Mutations in a nanobody designed against an SCP domain-containing protein

The target was an SCP domain-containing protein from Mesangiospermae, or possibly one domain of it.

Target sequence: MDTSLLIRYQRDKKSCQFADMSSTKYGMNQLWASGIPVTPQAAVESWVEKKKYYNNVNNTCAPHHNCGVYKQVVWRNSTEVGCAQAKCSKDHVTLIICLYYPPGNVIGQKPY

Starting nanobody, numbered sequentially: EVQLVESGGGLVQAGGSLRLSCVASGISIDGDNLAWYRQPPGNERDWVATILLSLTGYADSVKGRFTVSRDNAKNTLYLQMNSLEPEDTATYYCWDQEYPIWGQGTLVTVSS

The predicted pose of the binder on its target:
């Protein structure tokens, strides 16, 4: 497990986001929350809540919902995960990012 | 079509109370990262309160006076506003981070 997945992060208000991880090497989930001290555990819990919208038989998601975050959390072939937390000054925003390796959400495949 | 519709705003005397509602349609808000923001006349939109899972958070200016809650069965986010002050005058917006989407806003005017 790569516990050194530290994401460099610009702290000014305009760029309050994680560094660009446009590489396709990792699967990625992220959460942006104002005013609460969200931990990586709470972020994962919120992503798992999307299971209620996911149909594994058809590999489909209820309209207007994002099941990709759930599918990445439970993706059988993703064997490593690393998460980072950052805070912004405006509105006490907490940003959580978790990276998964090998990446999940491969087109045409199911998480389990 | 996905919509968030606020209601419950109006004119109230200082020291009074209002309860704002934000009804979602087209999606379920159950498990979503939800927030209230407000925009005072001629000013920027400011964060007021957040609810995610069992976690809640409040801006310092409203802490102890405002309470955010949700009723998943009614697909509705609430903001209970007590001990209102003229400084609370603003258009109040609900926000769902998961989509993301803003409501249209409801005006609250607090007279002295």
């Amino acid at each position: 497990m790569d516990t050194s997945l530290l994401i460099r992060y610009q702290r000014d208000k305009k760029s309050c986001q994680f560094a660009d991880m446009s590489s396709t090497k990792y699967g990625m989930n992220q959460l942006w929350a104002s005013g609460i001290p969200v931990t990586p555990q709470a972020a994962v819990e919120s992503w798992v809540e999307k299971k209620k919208y996911y149909n594994n038989v058809n590999n489909t998601c209820a309209p207007h919902h994002n099941c990709g975050v759930y599918k990445q959390v439970v993706w059988r072939n993703s064997t490593e995960v690393g998460c980072a937390q950052a805070k912004c000054s405006k509105d006490h925003v907490t940003l959580i990012i978790c990276l998964y390796y090998p990446p999940g959400n491969v087109i045409g495949q199911k998480p389990y | 079509e996905v919509q968030l519709v606020e209601s419950g705003g109006g004119l109230v005397q200082a020291g009074g109370s209002l309860r704002l509602s934000c009804v979602a349609s087209g999606i379920s808000i159950d498990g979503d990262n939800l927030a209230w923001y407000r925009q005072p006349p001629g000013n920027e939109r400011d964060w007021v309160a957040t609810i995610l899972l069992s976690l809640t958070g409040y801006a310092d200016s409203v802490k102890g006076r405002f309470t955010v809650s949700r009723d998943n069965a009614k697909n509705t986010l609430y903001l209970q506003m007590n001990s209102l002050e003229p400084e609370d005058t603003a258009t109040y917006y609900c926000w769902d981070q998961e989509y993301p989407i803003w409501g249209q806003g409801t005006l609250v005017t607090v007279s002295s």

All structures, and every gain, loss or lack of change in binding, were estimated by computation rather than measured.

Variant 1 introduced Ser28Gln + Leu53Pro into the starting nanobody, the initial template. Ser28 in CDR1 had hydrogen-bonded to target Tyr53, and Leu53 in CDR2 had rested on target Glu45 and Ser46. Predicted affinity decreased. Gln28 lay against target His64 and His65 instead, and Pro53 met target Glu49. The shorter, more rigid proline may have covered this helix less well.

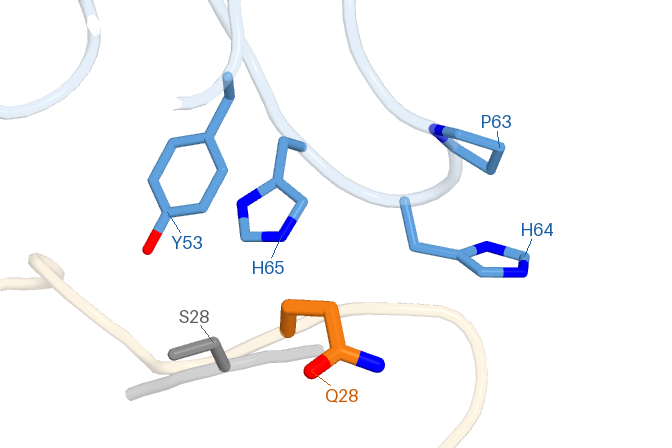
Ser28Gln near target Tyr53, His64 and His65, with the old side chain gray, the new one orange and target residues blue. Here and below, any dashes link polar atoms that lie close in one sampled model; the text counts only contacts that most of the models share.

Variant 2, Leu52Ile + Leu53Asp, altered CDR2, where Leu52 had contacted target Ile36 and Val38, and Leu53 target Glu45 and Ser46. It underperformed in silico. No reliable binding pose emerged, although repulsion between Asp53 and target Glu45 was a plausible cause.

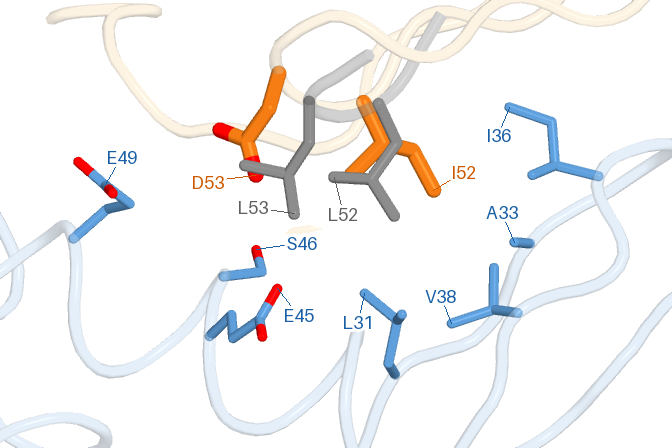
Leu52Ile + Leu53Asp with target Ile36, Val38, Glu45 and Ser46.

Variant 3 carried Thr50Leu + Thr56Ile + Gln97Leu. In CDR2, Thr50 had hydrogen-bonded to the target Ser34 backbone and touched target Ile36, which Thr56 only grazed. Gln97 in CDR3 had brushed target Leu31 and Trp32. The combination was computed to be unfavorable. The pose shifted and Leu97 settled against target Leu31, Trp32 and Ala33, but losing the Thr50 hydrogen bond may have outweighed this gain.

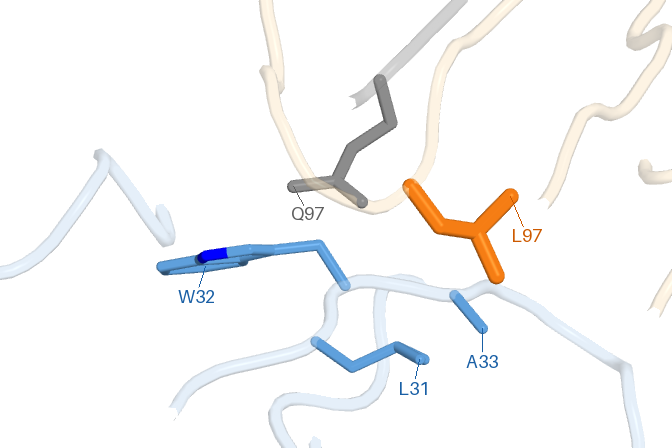
Gln97Leu beside target Leu31, Trp32 and Ala33.

Variant 4, Asp32Asn + Glu98Lys, replaced CDR1 and CDR3 residues that had formed salt bridges with target Lys50. It was expected to be a weaker binder. Asn32 made only a hydrogen bond to that lysine, and Lys98 lay against target Asn66. Removing negative charge and adding positive charge near a lysine probably cost electrostatic attraction.

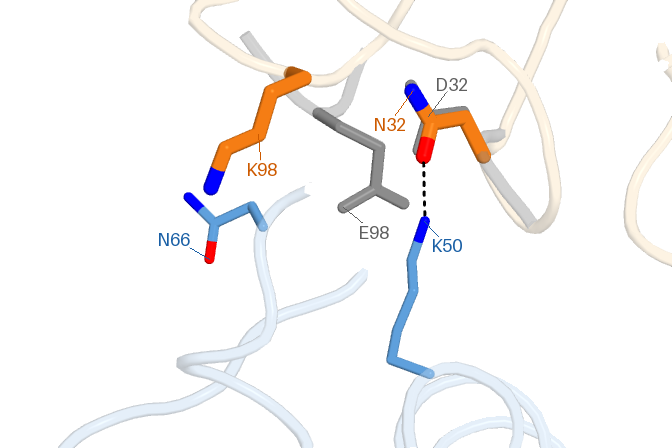
Asp32Asn + Glu98Lys near target Lys50 and Asn66, with the old binder laid onto the new pose.

Variant 5 combined Ser54Gly + Glu98Phe + Pro100Arg. Glu98 had paired with target Lys50, while Ser54 in CDR2 and Pro100 in CDR3 had lacked stable contacts. Predicted affinity increased, and this variant became the template. Phe98 nestled against target Lys50, Asn66 and Val69, Arg100 reached target Phe18, and Gly54 remained free. CDR1 also gained backbone hydrogen bonds to target His64. The added packing seemed to repay the lost salt bridge, though no mutation could be credited individually.

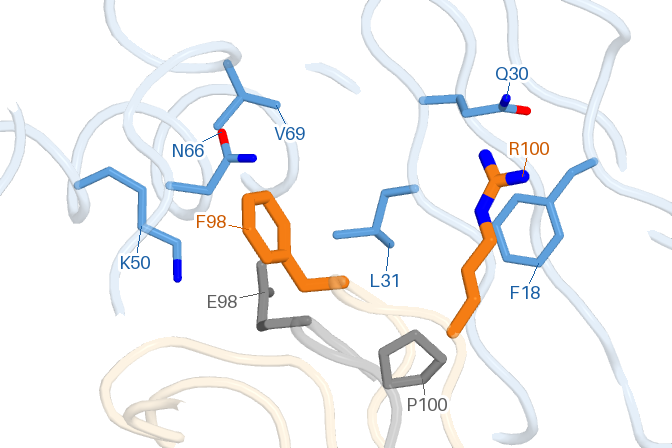
Glu98Phe + Pro100Arg with target Phe18, Lys50, Asn66 and Val69.

Variant 6, Ile29Phe, changed a CDR1 residue that had made no lasting target contact. Predicted affinity was essentially unchanged, and the template was retained. Phe29 also stayed off the target, while binder Ser28 moved from target His64 and His65 back to target Tyr53, apparently an even exchange.

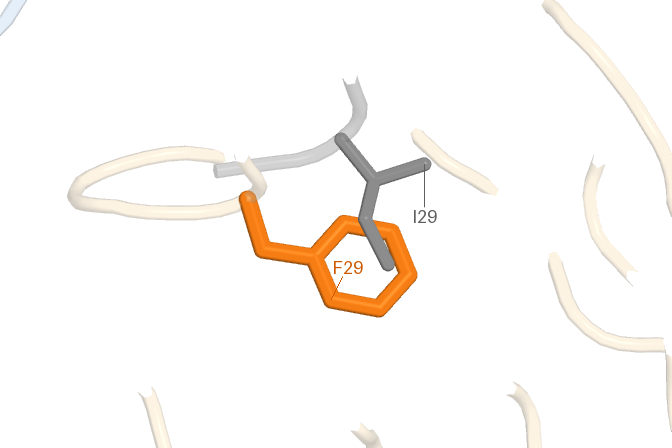
Ile29Phe, with no target residue close enough to draw.

Variant 7 carried Asp30Glu + Leu53Tyr + Leu55Phe. Asp30 in CDR1 had bonded to target Lys52 and Tyr53, Leu53 had covered target Ser46 and Glu49, and Leu55 in CDR2 had skimmed target Ile36. The set was predicted to diminish binding. Glu30 kept the polar bonds and Phe55 leaned on target Ile36, but the new tyrosine lost target Glu49. Its ring may have fitted the helix poorly, although the contacts gave no clear explanation.

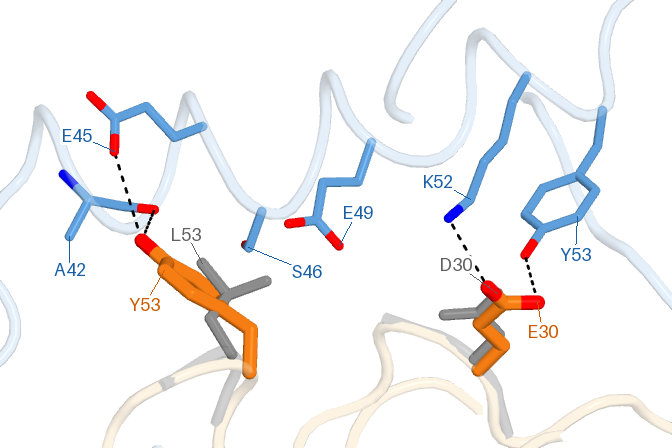
Asp30Glu + Leu53Tyr near target Ser46, Glu49, Lys52 and Tyr53.

Variant 8, Phe98His + Tyr99Asn, altered CDR3, where Phe98 had contacted target Lys50, Asn66 and Val69, and Tyr99 had shared Asn66. It underperformed the template in silico. His98 kept target Lys50 and Val69, but neither new residue held Asn66, suggesting that smaller, more polar side chains covered this patch incompletely.

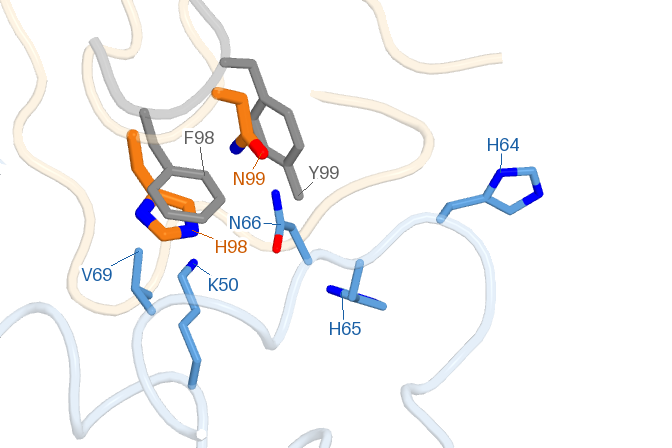
Phe98His + Tyr99Asn with target Lys50, Asn66 and Val69.

Variant 9, Tyr99Gly, removed only the ring that had rested on target Asn66. The mutation was computed to be unfavorable. Gly99 made no persistent contact, so lost packing, perhaps with added loop flexibility, was the likely cause.

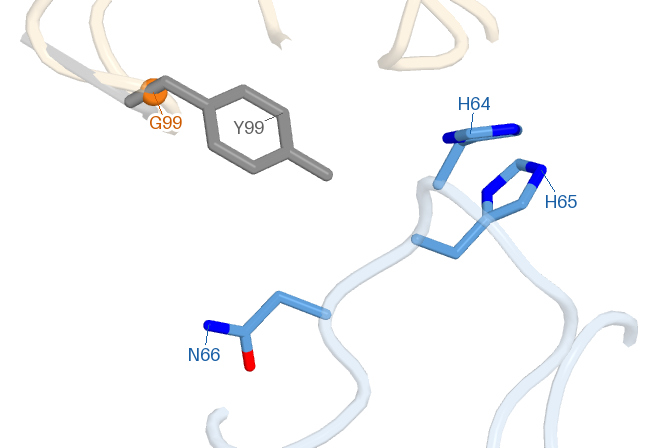
Tyr99Gly beside target His64, His65 and Asn66.

Variant 10 introduced Ser28Tyr + Tyr99Phe. Ser28 had shared a backbone hydrogen bond with target His64 and touched target His65, and Tyr99 had contacted target Asn66. The pair was computed to be neutral and was not adopted. Tyr28 preserved the backbone bond and Phe99 the packing, implying that the Tyr99 ring mattered more than its hydroxyl.

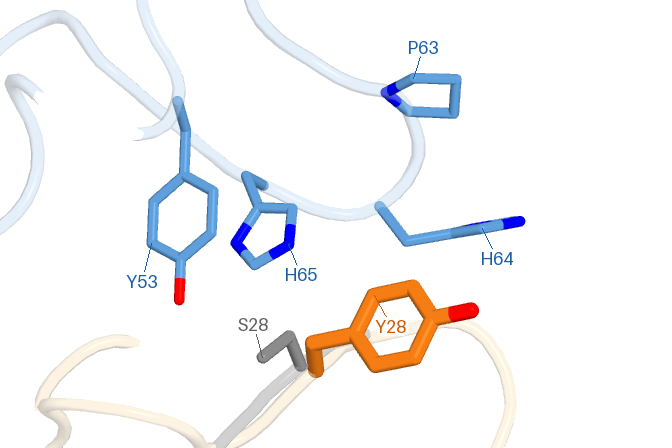
Ser28Tyr near target Tyr53, His64 and His65.

Variant 11 was Gly26Ala + Phe98Ile. The Gly26 backbone in CDR1 had hydrogen-bonded to target His64, and Phe98 had spanned target Lys50, Asn66 and Val69. Predicted affinity decreased. Ala26 kept its bond, whereas Ile98 reached only target Asn66, so the branched side chain was probably a poor substitute for a broad ring.

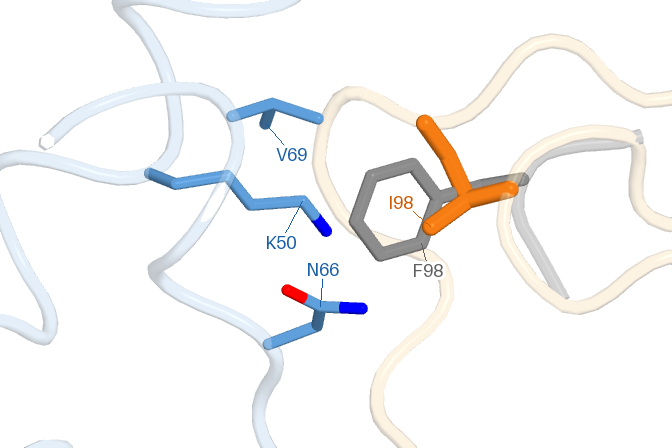
Phe98Ile with target Lys50, Asn66 and Val69.

Variant 12 combined Ser28His + Asp32Gln + Thr50Val. The original residues had bonded to target His64, Lys50 and Ser34, respectively. It was expected to be a far weaker binder. The nanobody could not be placed with confidence, possibly because the Asp32 charge and the Thr50 hydroxyl were removed together.

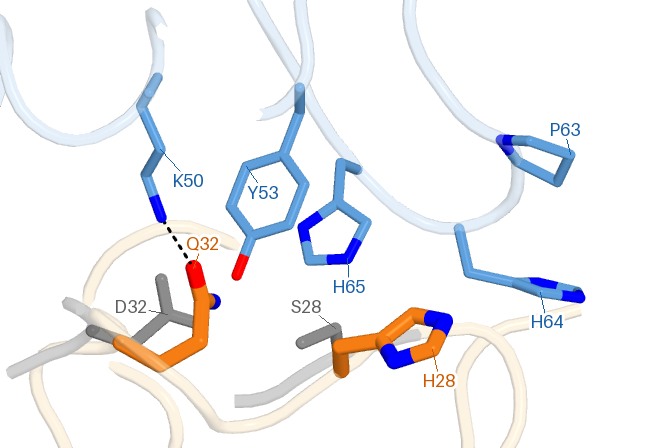
Ser28His + Asp32Gln near target Lys50, Tyr53, His64 and His65.

Variant 13, Gly31Glu + Asp32Glu, changed CDR1, where Gly31 had grazed target Ser46 and Asp32 had paired with target Lys50. The mutations were predicted to diminish binding. Glu32 kept the salt bridge, and Glu31 formed another with target Lys52 but approached target Glu49. Repulsion there may have contributed, as may the loss of contact between binder Phe98 and target Lys50.

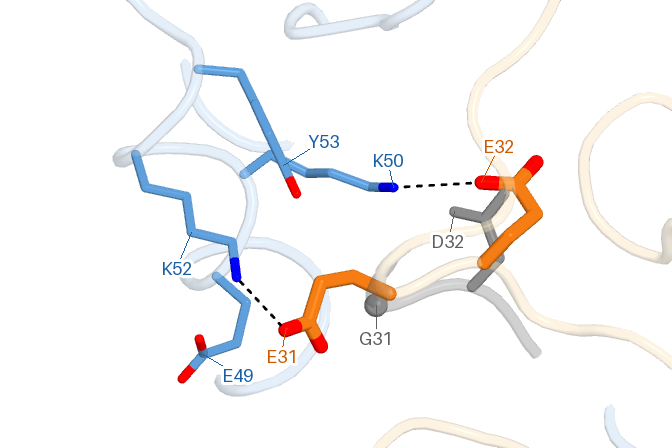
Gly31Glu + Asp32Glu with target Glu49, Lys50 and Lys52.

Variant 14 carried Gly31Gln + Asn33Val. Gly31 had lightly touched target Ser46, and Asn33, also in CDR1, had hydrogen-bonded to the target Trp32 backbone. It outperformed the template in silico and replaced it. Gln31 lay against target Glu49 without bringing a like charge, and Val33 met target Leu31 and Ala33. Either change could have been responsible, with valine plausibly suiting the nonpolar side chains of that strand.

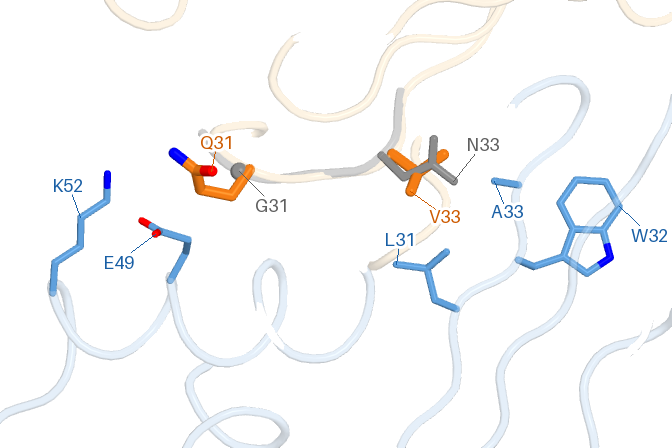
Gly31Gln + Asn33Val near target Leu31, Trp32, Ala33 and Glu49.

Variant 15 applied Ile29Phe to this template, in which Ile29 still had no stable target contact. The mutation was predicted to boost binding and was carried forward. Phe29 did not engage the target, but neighboring Asp30 traded its bonds to target Lys52 and Tyr53 for a salt bridge with target Lys50 and a hydrogen bond to target His65. Given the neutral result in variant 6, the effect probably arose through loop shape and depended on Gln31, Val33 or both.

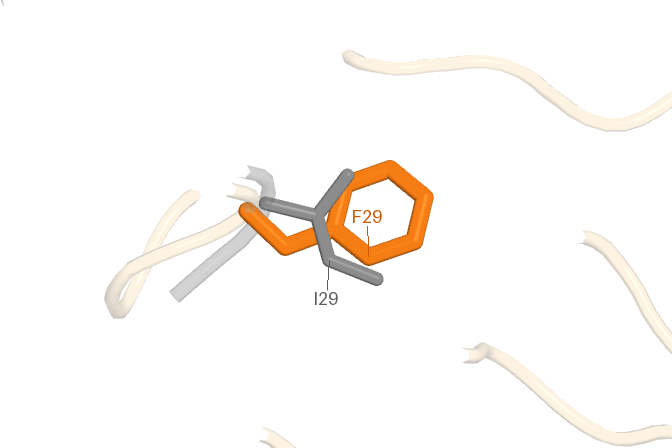
Ile29Phe, with no target residue near enough to be shown.

Variant 16 introduced Gln31Gly + Asp32Asn + Phe98Glu. Gln31 had engaged target Ser46 and Glu49, Asp32 target Lys50, and Phe98 target Lys50, Asn66 and Val69. Predicted affinity decreased. Gly31 scarcely reached the helix, Asn32 reduced the salt bridge to a hydrogen bond, and Glu98 only hydrogen-bonded to target Asn66. Lost packing and charge pairing probably both contributed.

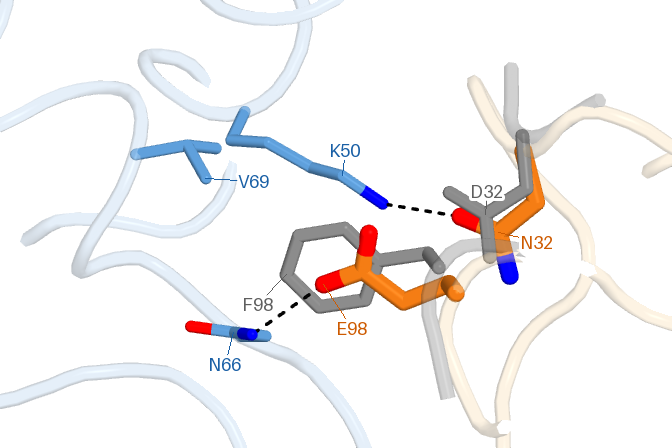
Asp32Asn + Phe98Glu with target Lys50, Asn66 and Val69.

Variant 17, Gly57Phe, replaced a CDR2 residue that had been in faint contact with target Gly35 and Ile36. It was computed to be strongly unfavorable. No dependable pose was obtained. The ring may have found no room against this target loop, or the binder backbone may have needed glycine.

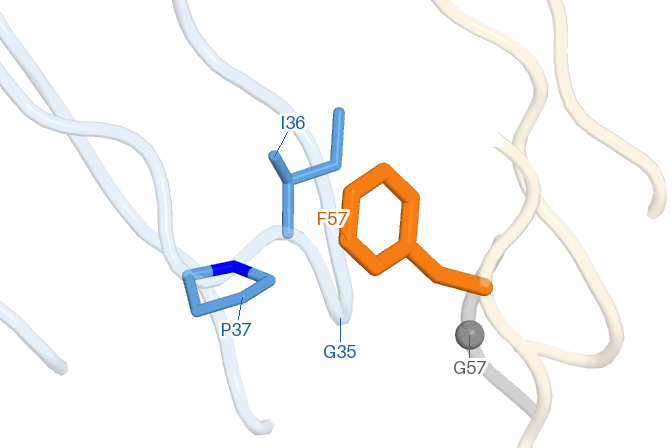
Gly57Phe beside target Gly35, Ile36 and Pro37.

Variant 18 was Thr56Asp + Arg100Tyr. Thr56 had brushed target Ile36, and Arg100 had lain against target Phe18. Predicted affinity decreased sharply. Asp56 remained peripheral, Tyr100 lost hold of the target, and CDR1 gave up its backbone bonds to target His64. A lost cation–aromatic interaction was one possible cause, but the effect of Asp56 could not be separated.

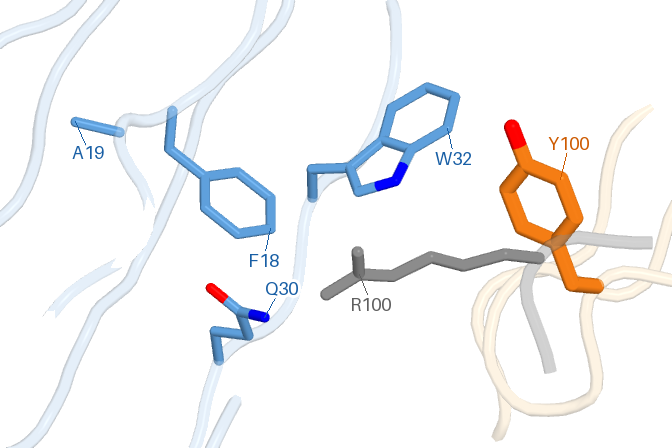
Arg100Tyr near target Phe18, Gln30 and Trp32.

The best design overall was variant 15, which carried Ile29Phe + Gly31Gln + Asn33Val + Ser54Gly + Glu98Phe + Pro100Arg. Its interface was modelled with confidence, and it was expected to be a much stronger binder than the starting nanobody.

Final sequence: EVQLVESGGGLVQAGGSLRLSCVASGISFDQDVLAWYRQPPGNERDWVATILLGLTGYADSVKGRFTVSRDNAKNTLYLQMNSLEPEDTATYYCWDQFYRIWGQGTLVTVSS

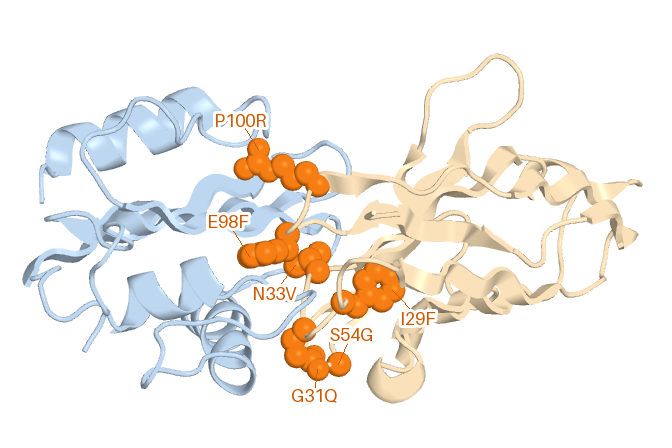
The final complex, with the target pale blue, the binder pale orange and side chains that differ from the start as orange spheres.

Taken together, the predictions favored a binder that combined ring packing with charge pairing around target Lys50. In CDR3, this meant phenylalanine at 98 against target Lys50, Asn66 and Val69, an aromatic residue at 99 against target Asn66, and arginine at 100 against target Phe18. In CDR1, they favored aspartates at 30 and 32 for target Lys50, neutral glutamine at 31 beside target Glu49, valine at 33 on target Leu31 and Ala33, and, in that setting, phenylalanine at 29. Binder Gly26 and Ser28 held target His64 through their backbones, while framework Tyr37 and Trp47, together with Thr50, Leu52 and Leu55, covered the target stretch from Leu31 to Val38.

The predictions disfavored a bulky residue at binder position 57, loss of the ring at 99, and acidic residues facing target Glu45 or Glu49. Every variant that replaced binder Asp32, Thr50, Leu53, Phe98 or Arg100 also underperformed in silico. Because only positions 29, 57 and 99 were mutated alone, the other preferences remained inferences from combined mutations and modelled contacts.